# Designing a minibinder for gamma-crystallin S

Target, gamma-crystallin S: MGRIIFYEDKNFQGRRYECDSDCSDFHAFLNRCNSIRVESGAWVIYERPNFMGYQYVLTRGEYPDYQRWMGLNDRLCSCKMIHFVSGSEYKIQLYDKGDFTGQVYESTEDCPSVVDRFRTREVHSCKVLDGIWIFYEHPNYRGRQYLLEKGEYRKPVDWGAVCPTVQSFKRLME

Starting minibinder: MKLTKKQAEKILMEIEDEFFEILDKIFGNEEAFKLYAEFMRAEDKFYEAKTPEEMEKVLKKMEKVLEKLRKLAAAQ

Predicted starting complex, target first:
Amino acid sequence: MGRIIFYEDKNFQGRRYECDSDCSDFHAFLNRCNSIRVESGAWVIYERPNFMGYQYVLTRGEYPDYQRWMGLNDRLCSCKMIHFVSGSEYKIQLYDKGDFTGQVYESTEDCPSVVDRFRTREVHSCKVLDGIWIFYEHPNYRGRQYLLEKGEYRKPVDWGAVCPTVQSFKRLME
Amino acid sequence: MKLTKKQAEKILMEIEDEFFEILDKIFGNEEAFKLYAEFMRAEDKFYEAKTPEEMEKVLKKMEKVLEKLRKLAAAQ
């Protein structure tokens, strides 16, 4: 079980809402979020209910305002706990076409520039063979981010993206 | 002159490339973060746009945000 605490106001003030597991909609309990404590676990927090909208990956620590998680506003409505597997050896395969077709690229390490390493700006499908990974739309881990756990992603919407742009990615380590 | 979807996407890429190059140099500045948030919200509107005309309007807004970032970086 994990522990994350959402606060209505900056600097851990105002009403609070606490989760120890996935929550598909906490808007009725907290209609704005301006600070967060992650006391245990790692979490994906989402702008909209049902794990939709912007994603932000938070690890243990204090986030006294939404700039600390690179948020765009104070709207957060759902969250998922991230499940690490002991002994992960981190491996991901990236495809330049959907449904695992076309050119395949493989990585076991962080990639600050997909363009520099793989001469592409786009990923249309991918397989996470081991470990937990974060895709970013811009180089150097900037822009929209998307968490990927072990599994298969046939198209960008399967990792929550509206476009195939992936220009950096990295491992999420415990 | 009327843009095609492909031309609009190329312009978007050029604006984004410059924006994030500059942002990386001054990241951590509170005003730069406000411009980043404004830029990302505009980028959303680009992907929601249904016509090249709507895309062009968004690109003009994004260029204005880029210009603000240029000025902020120059003042550093």

All structures and binding effects described here are computed predictions that only experiments could confirm.

## Helix 1 and the middle of helix 2

Does mutating binder glutamate 21 to alanine make the binder less effective at binding the target?

Prediction: No, it is about equally effective. Neither side chain makes a lasting target contact from this helix 1 position, which probably explains why the charge is dispensable. Elsewhere, binder Tyr36 gains a hydrogen bond to the backbone of target Gly143, and binder Met40 loses contact with target Arg144. The starting design remains the parent sequence, on which the next candidate is built.

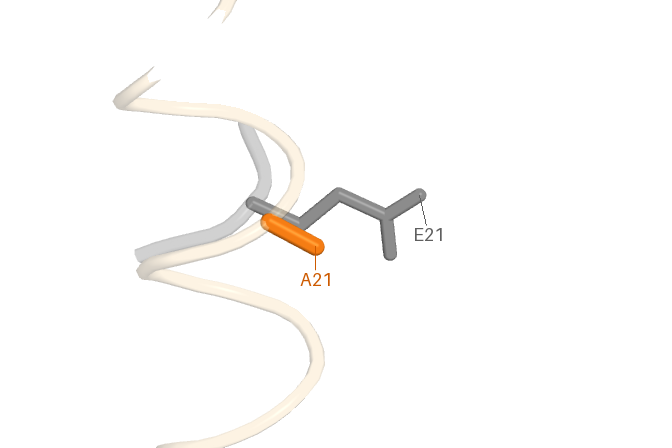
Binder glutamate 21 to alanine, with the old side chain gray and the new one orange; target residues, blue in close-ups, are too distant to appear here. Each close-up shows one of several predicted models, with close polar atoms joined by dashes; some don't hold up in repeat predictions, and the text doesn't count them.

How does mutating binder methionine 40 to tryptophan look for binding?

Prediction: Poor; binding is expected to deteriorate. In the parent sequence, Met40 on helix 2 nestles against target Leu72, Gly143 and Arg144. The tryptophan candidate cannot be placed reliably on the target, so its contacts are unknown. A plausible inference is that a bulky, rigid ring fits badly where flexible methionine can adapt. Met40 stays.

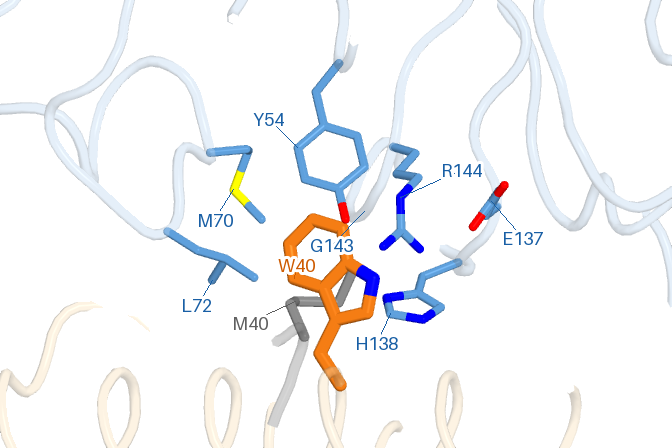
Binder methionine 40 to tryptophan, shown with target residues including Leu72, Gly143 and Arg144.

Does mutating binder arginine 41 to lysine strengthen or weaken the complex?

Prediction: It does neither. Arg41, on helix 2, donates a hydrogen bond to the backbone of target Leu72, whereas lysine simply rests against that residue. Binder Glu43 also loses its salt bridge to target Arg144. Neither polar contact appears essential when another long, positive side chain fills this position. The parent sequence keeps arginine.

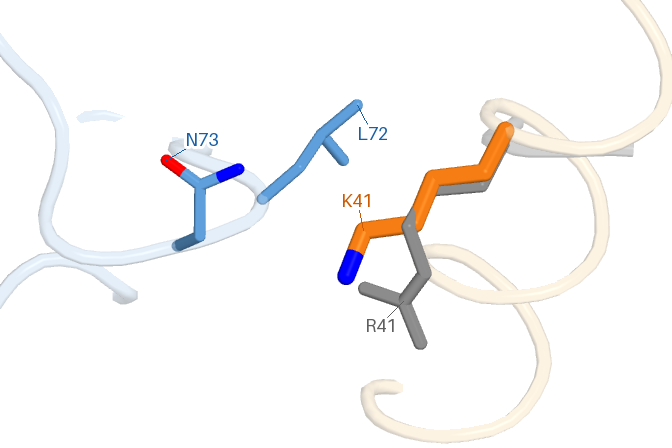
Binder arginine 41 to lysine, beside target Leu72 and Asn73.

## Around the rim of the interface and beyond

Is the binder less effective after its tyrosine 47 is mutated to tryptophan?

Prediction: No, modelled binding is much the same. Either ring, at this end of helix 2, lies against target Cys163, so the larger one seems to offer little new. Binder Tyr36 gains the hydrogen bond to target Gly143, while binder Glu43 loses its salt bridge to target Arg144 and binder Asp44 stops packing against target Tyr54. The mutation is set aside.

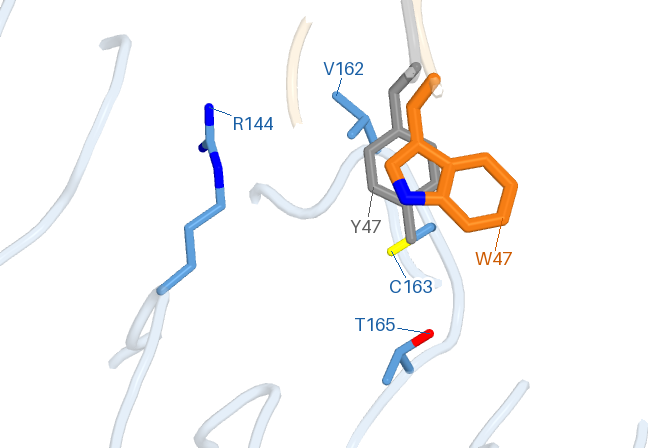
Binder tyrosine 47 to tryptophan, with target Arg144, Val162, Cys163 and Thr165.

What is the outlook for binding if binder glutamate 30 becomes glutamine?

Prediction: Unremarkable, with binding essentially unchanged. Both side chains only graze target Gln67 from the early part of helix 2, probably too lightly for the charge to matter. The hydrogen bond from binder Tyr36 to target Gly143 appears again without evident benefit. Glu30 is retained.

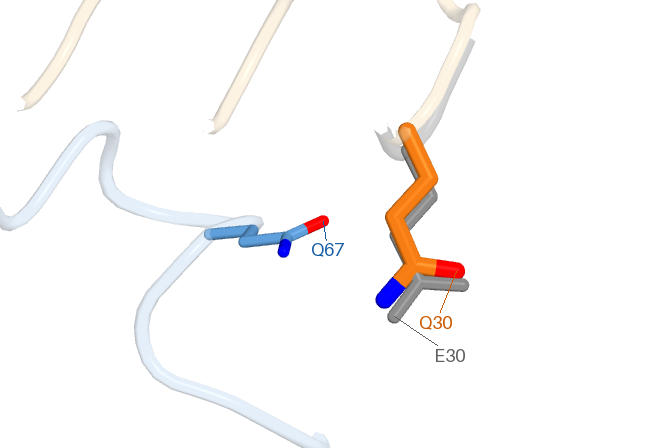
Binder glutamate 30 to glutamine, near target Gln67.

Does mutating binder aspartate 24 to glutamate tighten or loosen the complex?

Prediction: Neither, to any clear degree. Asp24 on helix 1 forms a hydrogen bond with target Asn140 and a salt bridge with target Arg142. The longer glutamate keeps the salt bridge but merely leans against Asn140, suggesting that the charge pairing tolerates some variation in reach. Binder Tyr36 again bonds to target Gly143, and binder Met40 loses contact with target Arg144. The parent sequence keeps aspartate.

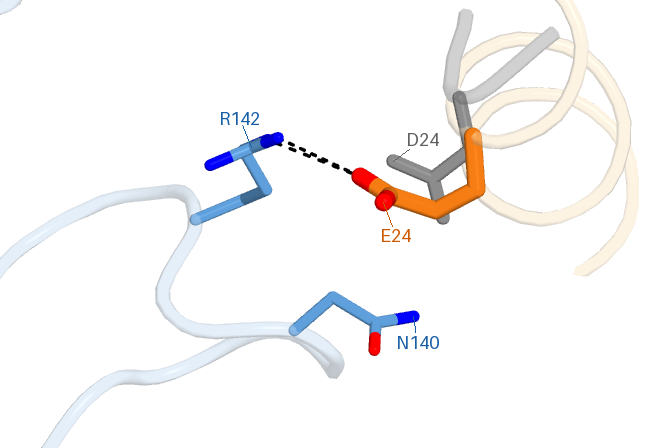
Binder aspartate 24 to glutamate, with target Asn140 and Arg142.

Does mutating binder glutamate 63 to arginine render the binder less effective?

Prediction: No, it should bind about as well. This position is on helix 3, where neither residue engages the target consistently, which likely explains why even a charge reversal is tolerated. Binder Tyr36 gains its bond to target Gly143, and binder Glu43 loses its salt bridge to target Arg144. The mutation is not carried forward.

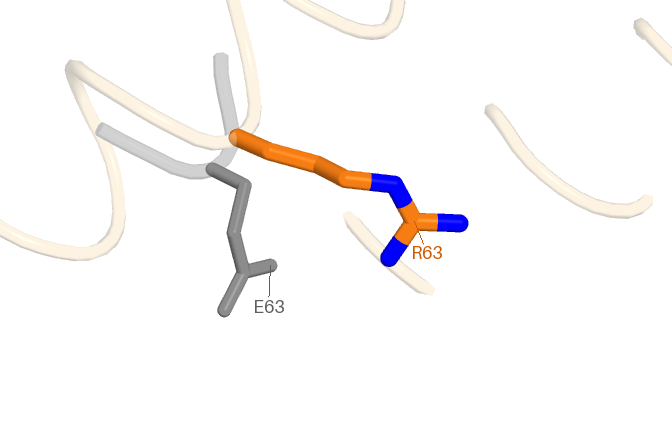
Binder glutamate 63 to arginine, with no target residue near enough to draw.

How does binding fare when binder tyrosine 47 is mutated to lysine?

Prediction: Very well; computed binding improves greatly. Where tyrosine lies against target Cys163, lysine forms a salt bridge with target Glu137. That acid also sits close to binder Glu43, so the new positive charge may both attract the target and ease an unfavorable meeting of negative charges. The gain comes even though lysine is near the positive target Arg144 and binder Glu43 loses its salt bridge to that arginine. This candidate becomes the parent sequence.

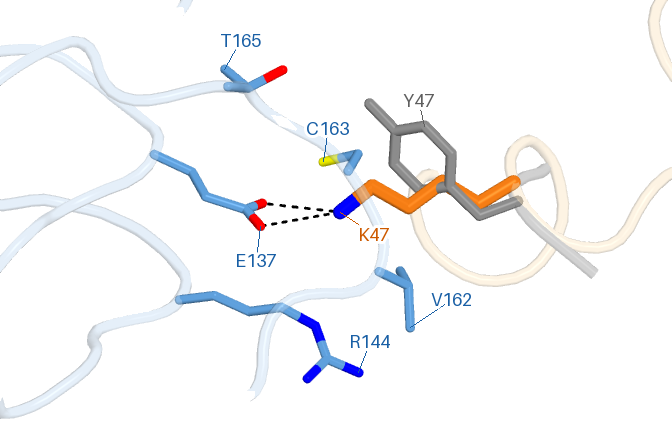
Binder tyrosine 47 to lysine, with target Glu137, Arg144, Val162, Cys163 and Thr165.

## On and behind the binding face

Does mutating binder leucine 23 to asparagine strengthen or weaken the complex?

Prediction: It weakens the complex severely. Leu23 on helix 1 has no persistent contact with the target, and the candidate yields no dependable bound arrangement, so contacts do not explain the loss. Leucine may support the binder's own fold, keeping nearby Phe20 and Asp24 in position against target Arg142. Asparagine, being polar and a poor helix former, would serve that role badly. Leu23 stays.

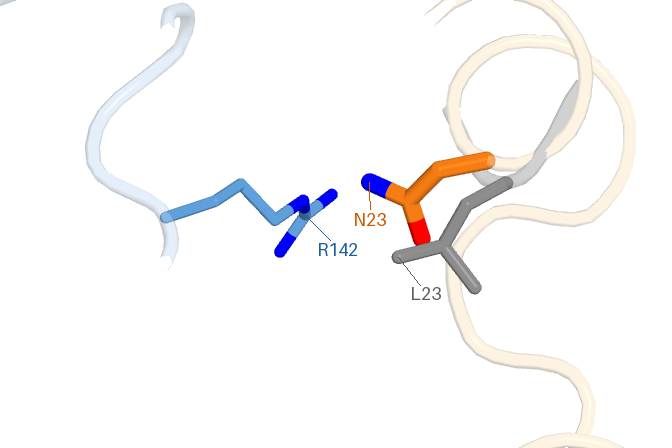
Binder leucine 23 to asparagine, overlaid on the parent sequence's pose, with target Arg142.

Does mutating binder alanine 37 to valine make the binder less effective?

Prediction: No, it becomes more effective. Alanine on helix 2 scarcely reaches target Leu72, while valine's two extra methyl groups bring it snugly against the leucine. Better burial of this hydrophobic side chain is the likely source of the gain. Val37 joins Lys47 in the parent sequence.

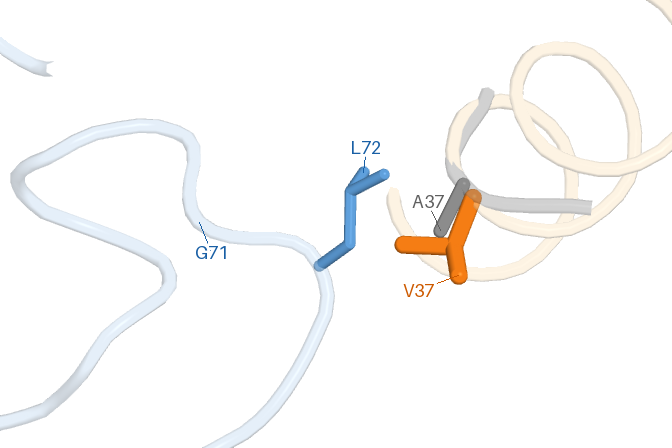
Binder alanine 37 to valine, beside target Gly71 and Leu72.

How does mutating binder phenylalanine 46 to tyrosine look for binding?

Prediction: Uneventful, with binding about the same. Although this helix 2 position adjoins binder Lys47, neither ring holds a contact with the target, so the added hydroxyl apparently finds no partner there. The parent sequence keeps phenylalanine.

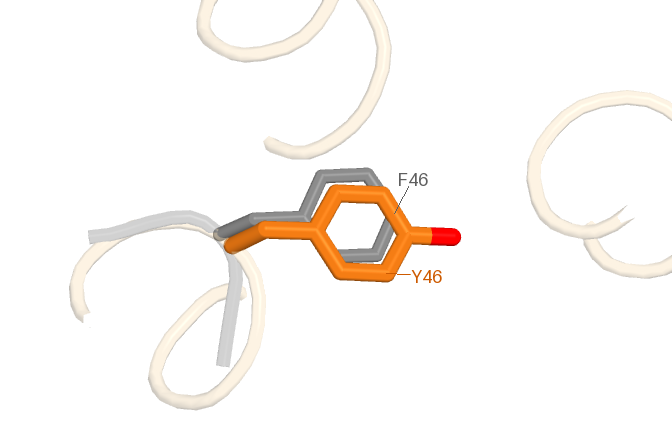
Binder phenylalanine 46 to tyrosine, with no target residue within drawing distance.

## The flanks of the binding face

Is the complex stronger or weaker with binder lysine 47 mutated to isoleucine?

Prediction: Weaker. The salt bridge to target Glu137 disappears, and the shorter, uncharged isoleucine only brushes target Arg144 and Val162. Any repulsion between lysine and Arg144 goes too, but that relief apparently does not make up for the lost attraction. Lys47 is retained.

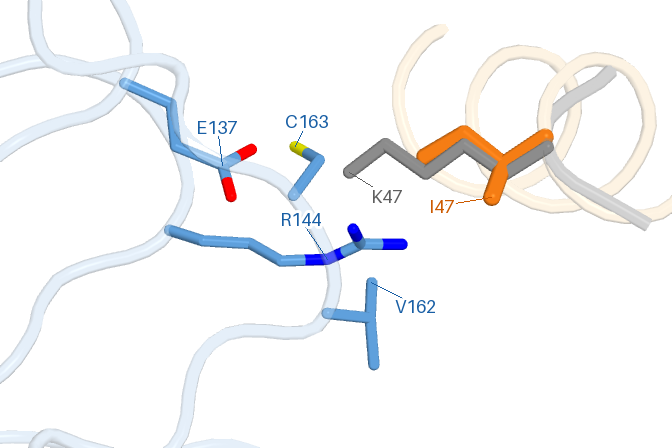
Binder lysine 47 to isoleucine, with target Glu137, Arg144, Val162 and Cys163.

Does the binder lose effectiveness when its phenylalanine 27 is mutated to glutamine?

Prediction: No, expected binding is about equal. From the loop between helices 1 and 2, Phe27 rests against target Met70 and Arg142, while glutamine makes no sustained contact. The lost packing would suggest a cost, yet none emerges, perhaps because other binder residues still cover both partners. The parent sequence is unchanged.

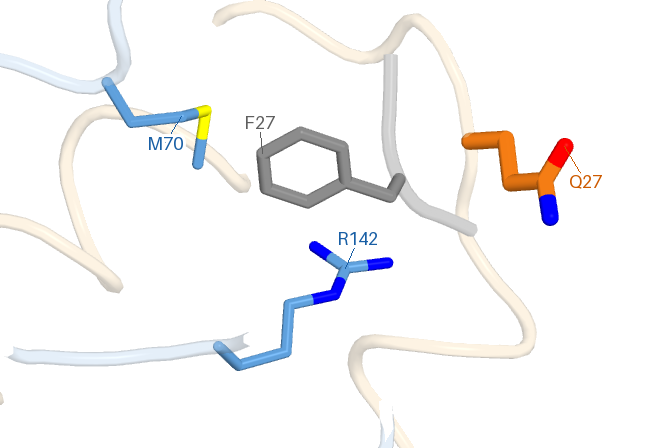
Binder phenylalanine 27 to glutamine, with target Met70 and Arg142.

What are the prospects for binding if binder lysine 47 is mutated to leucine?

Prediction: Poor; modelled binding declines. Leucine gives up the salt bridge to target Glu137 and makes only glancing contact with target Arg144 and Val162. Binder Glu43 recovers its salt bridge to Arg144 but no longer packs against target His138. Leucine suits a helix better than isoleucine, yet both fall short of lysine, which points to the missing charge as the cause. Lys47 stays.

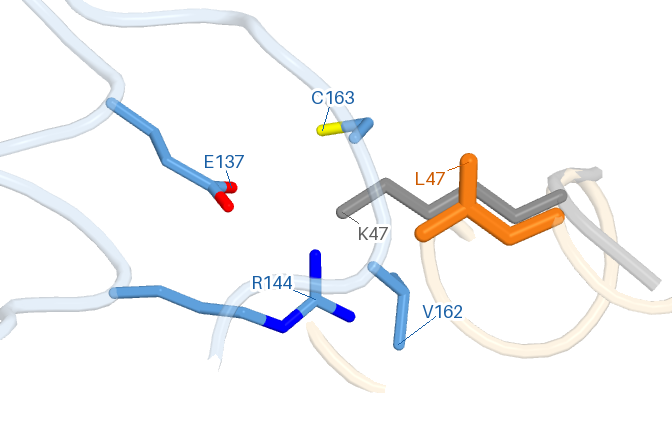
Binder lysine 47 to leucine, with target Glu137, Arg144, Val162 and Cys163.

Does mutating binder glutamate 9 to lysine strengthen or weaken the complex?

Prediction: It strengthens the complex. Neither residue at this helix 1 position touches the target consistently, so direct contacts offer no explanation. The charge reversal might alter long-range electrostatics or interactions within the binder, but both ideas are conjecture. Lys9 is carried forward.

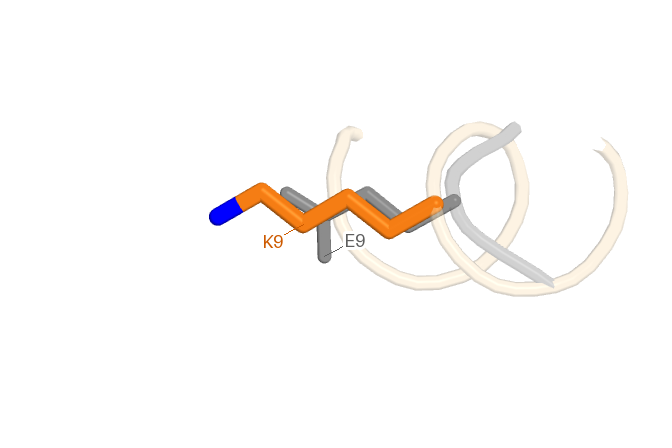
Binder glutamate 9 to lysine, with no target residue close enough to show.

## The interface as a whole

The best design combines three mutations: tyrosine 47 to lysine, alanine 37 to valine and glutamate 9 to lysine. It is predicted to bind far better than the starting design, and its interface is modelled with confidence.

Final sequence: MKLTKKQAKKILMEIEDEFFEILDKIFGNEEAFKLYVEFMRAEDKFKEAKTPEEMEKVLKKMEKVLEKLRKLAAAQ

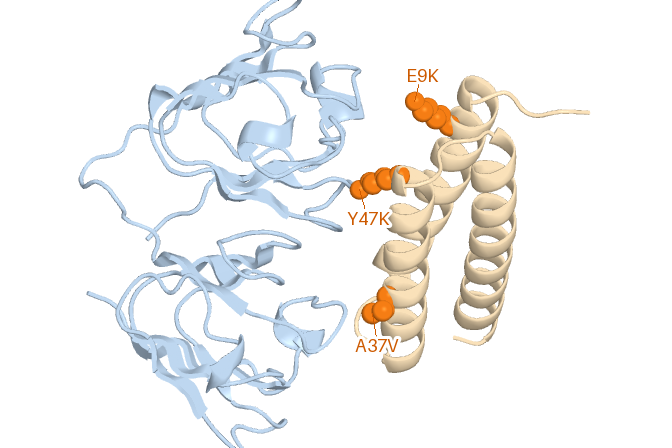
The whole final complex, with the target pale blue, the binder pale orange and the side chains that differ from the start as orange spheres.

The predictions favor a binder that presents two helices, combining hydrophobic packing with well-placed charges. On helix 1, binder Met13 and Asp17 meet target Arg121, binder Glu16 and Phe20 lie against target His138, and binder Phe20 and Asp24 engage target Arg142. On helix 2, binder Phe33, Tyr36, Val37 and Met40 cover the patch around target Met70 and Leu72. Further along, binder Glu43 hydrogen-bonds to target His138, and binder Asp44 links to target Tyr54 and Arg144. Many of these positions are untested by mutation, so their roles rest on the modelled structure alone.

The clearest preference is for a long, positive side chain at binder position 47. Lysine pairs with target Glu137, also touches target Cys163 in the final model, and is favored over the aromatic and aliphatic alternatives tried. The predictions also favor valine over alanine at position 37, where it reaches target Leu72, and lysine over glutamate at position 9, for reasons that remain unclear. Either acid serves at position 24, and either arginine or lysine at position 41, while the mutations tried at positions 21, 27, 30, 46 and 63 make little difference.

The predictions argue against replacing flexible Met40 with bulky tryptophan, removing the charge of Lys47, or exchanging Leu23 for polar asparagine, even though that binder leucine has no lasting contact with the target.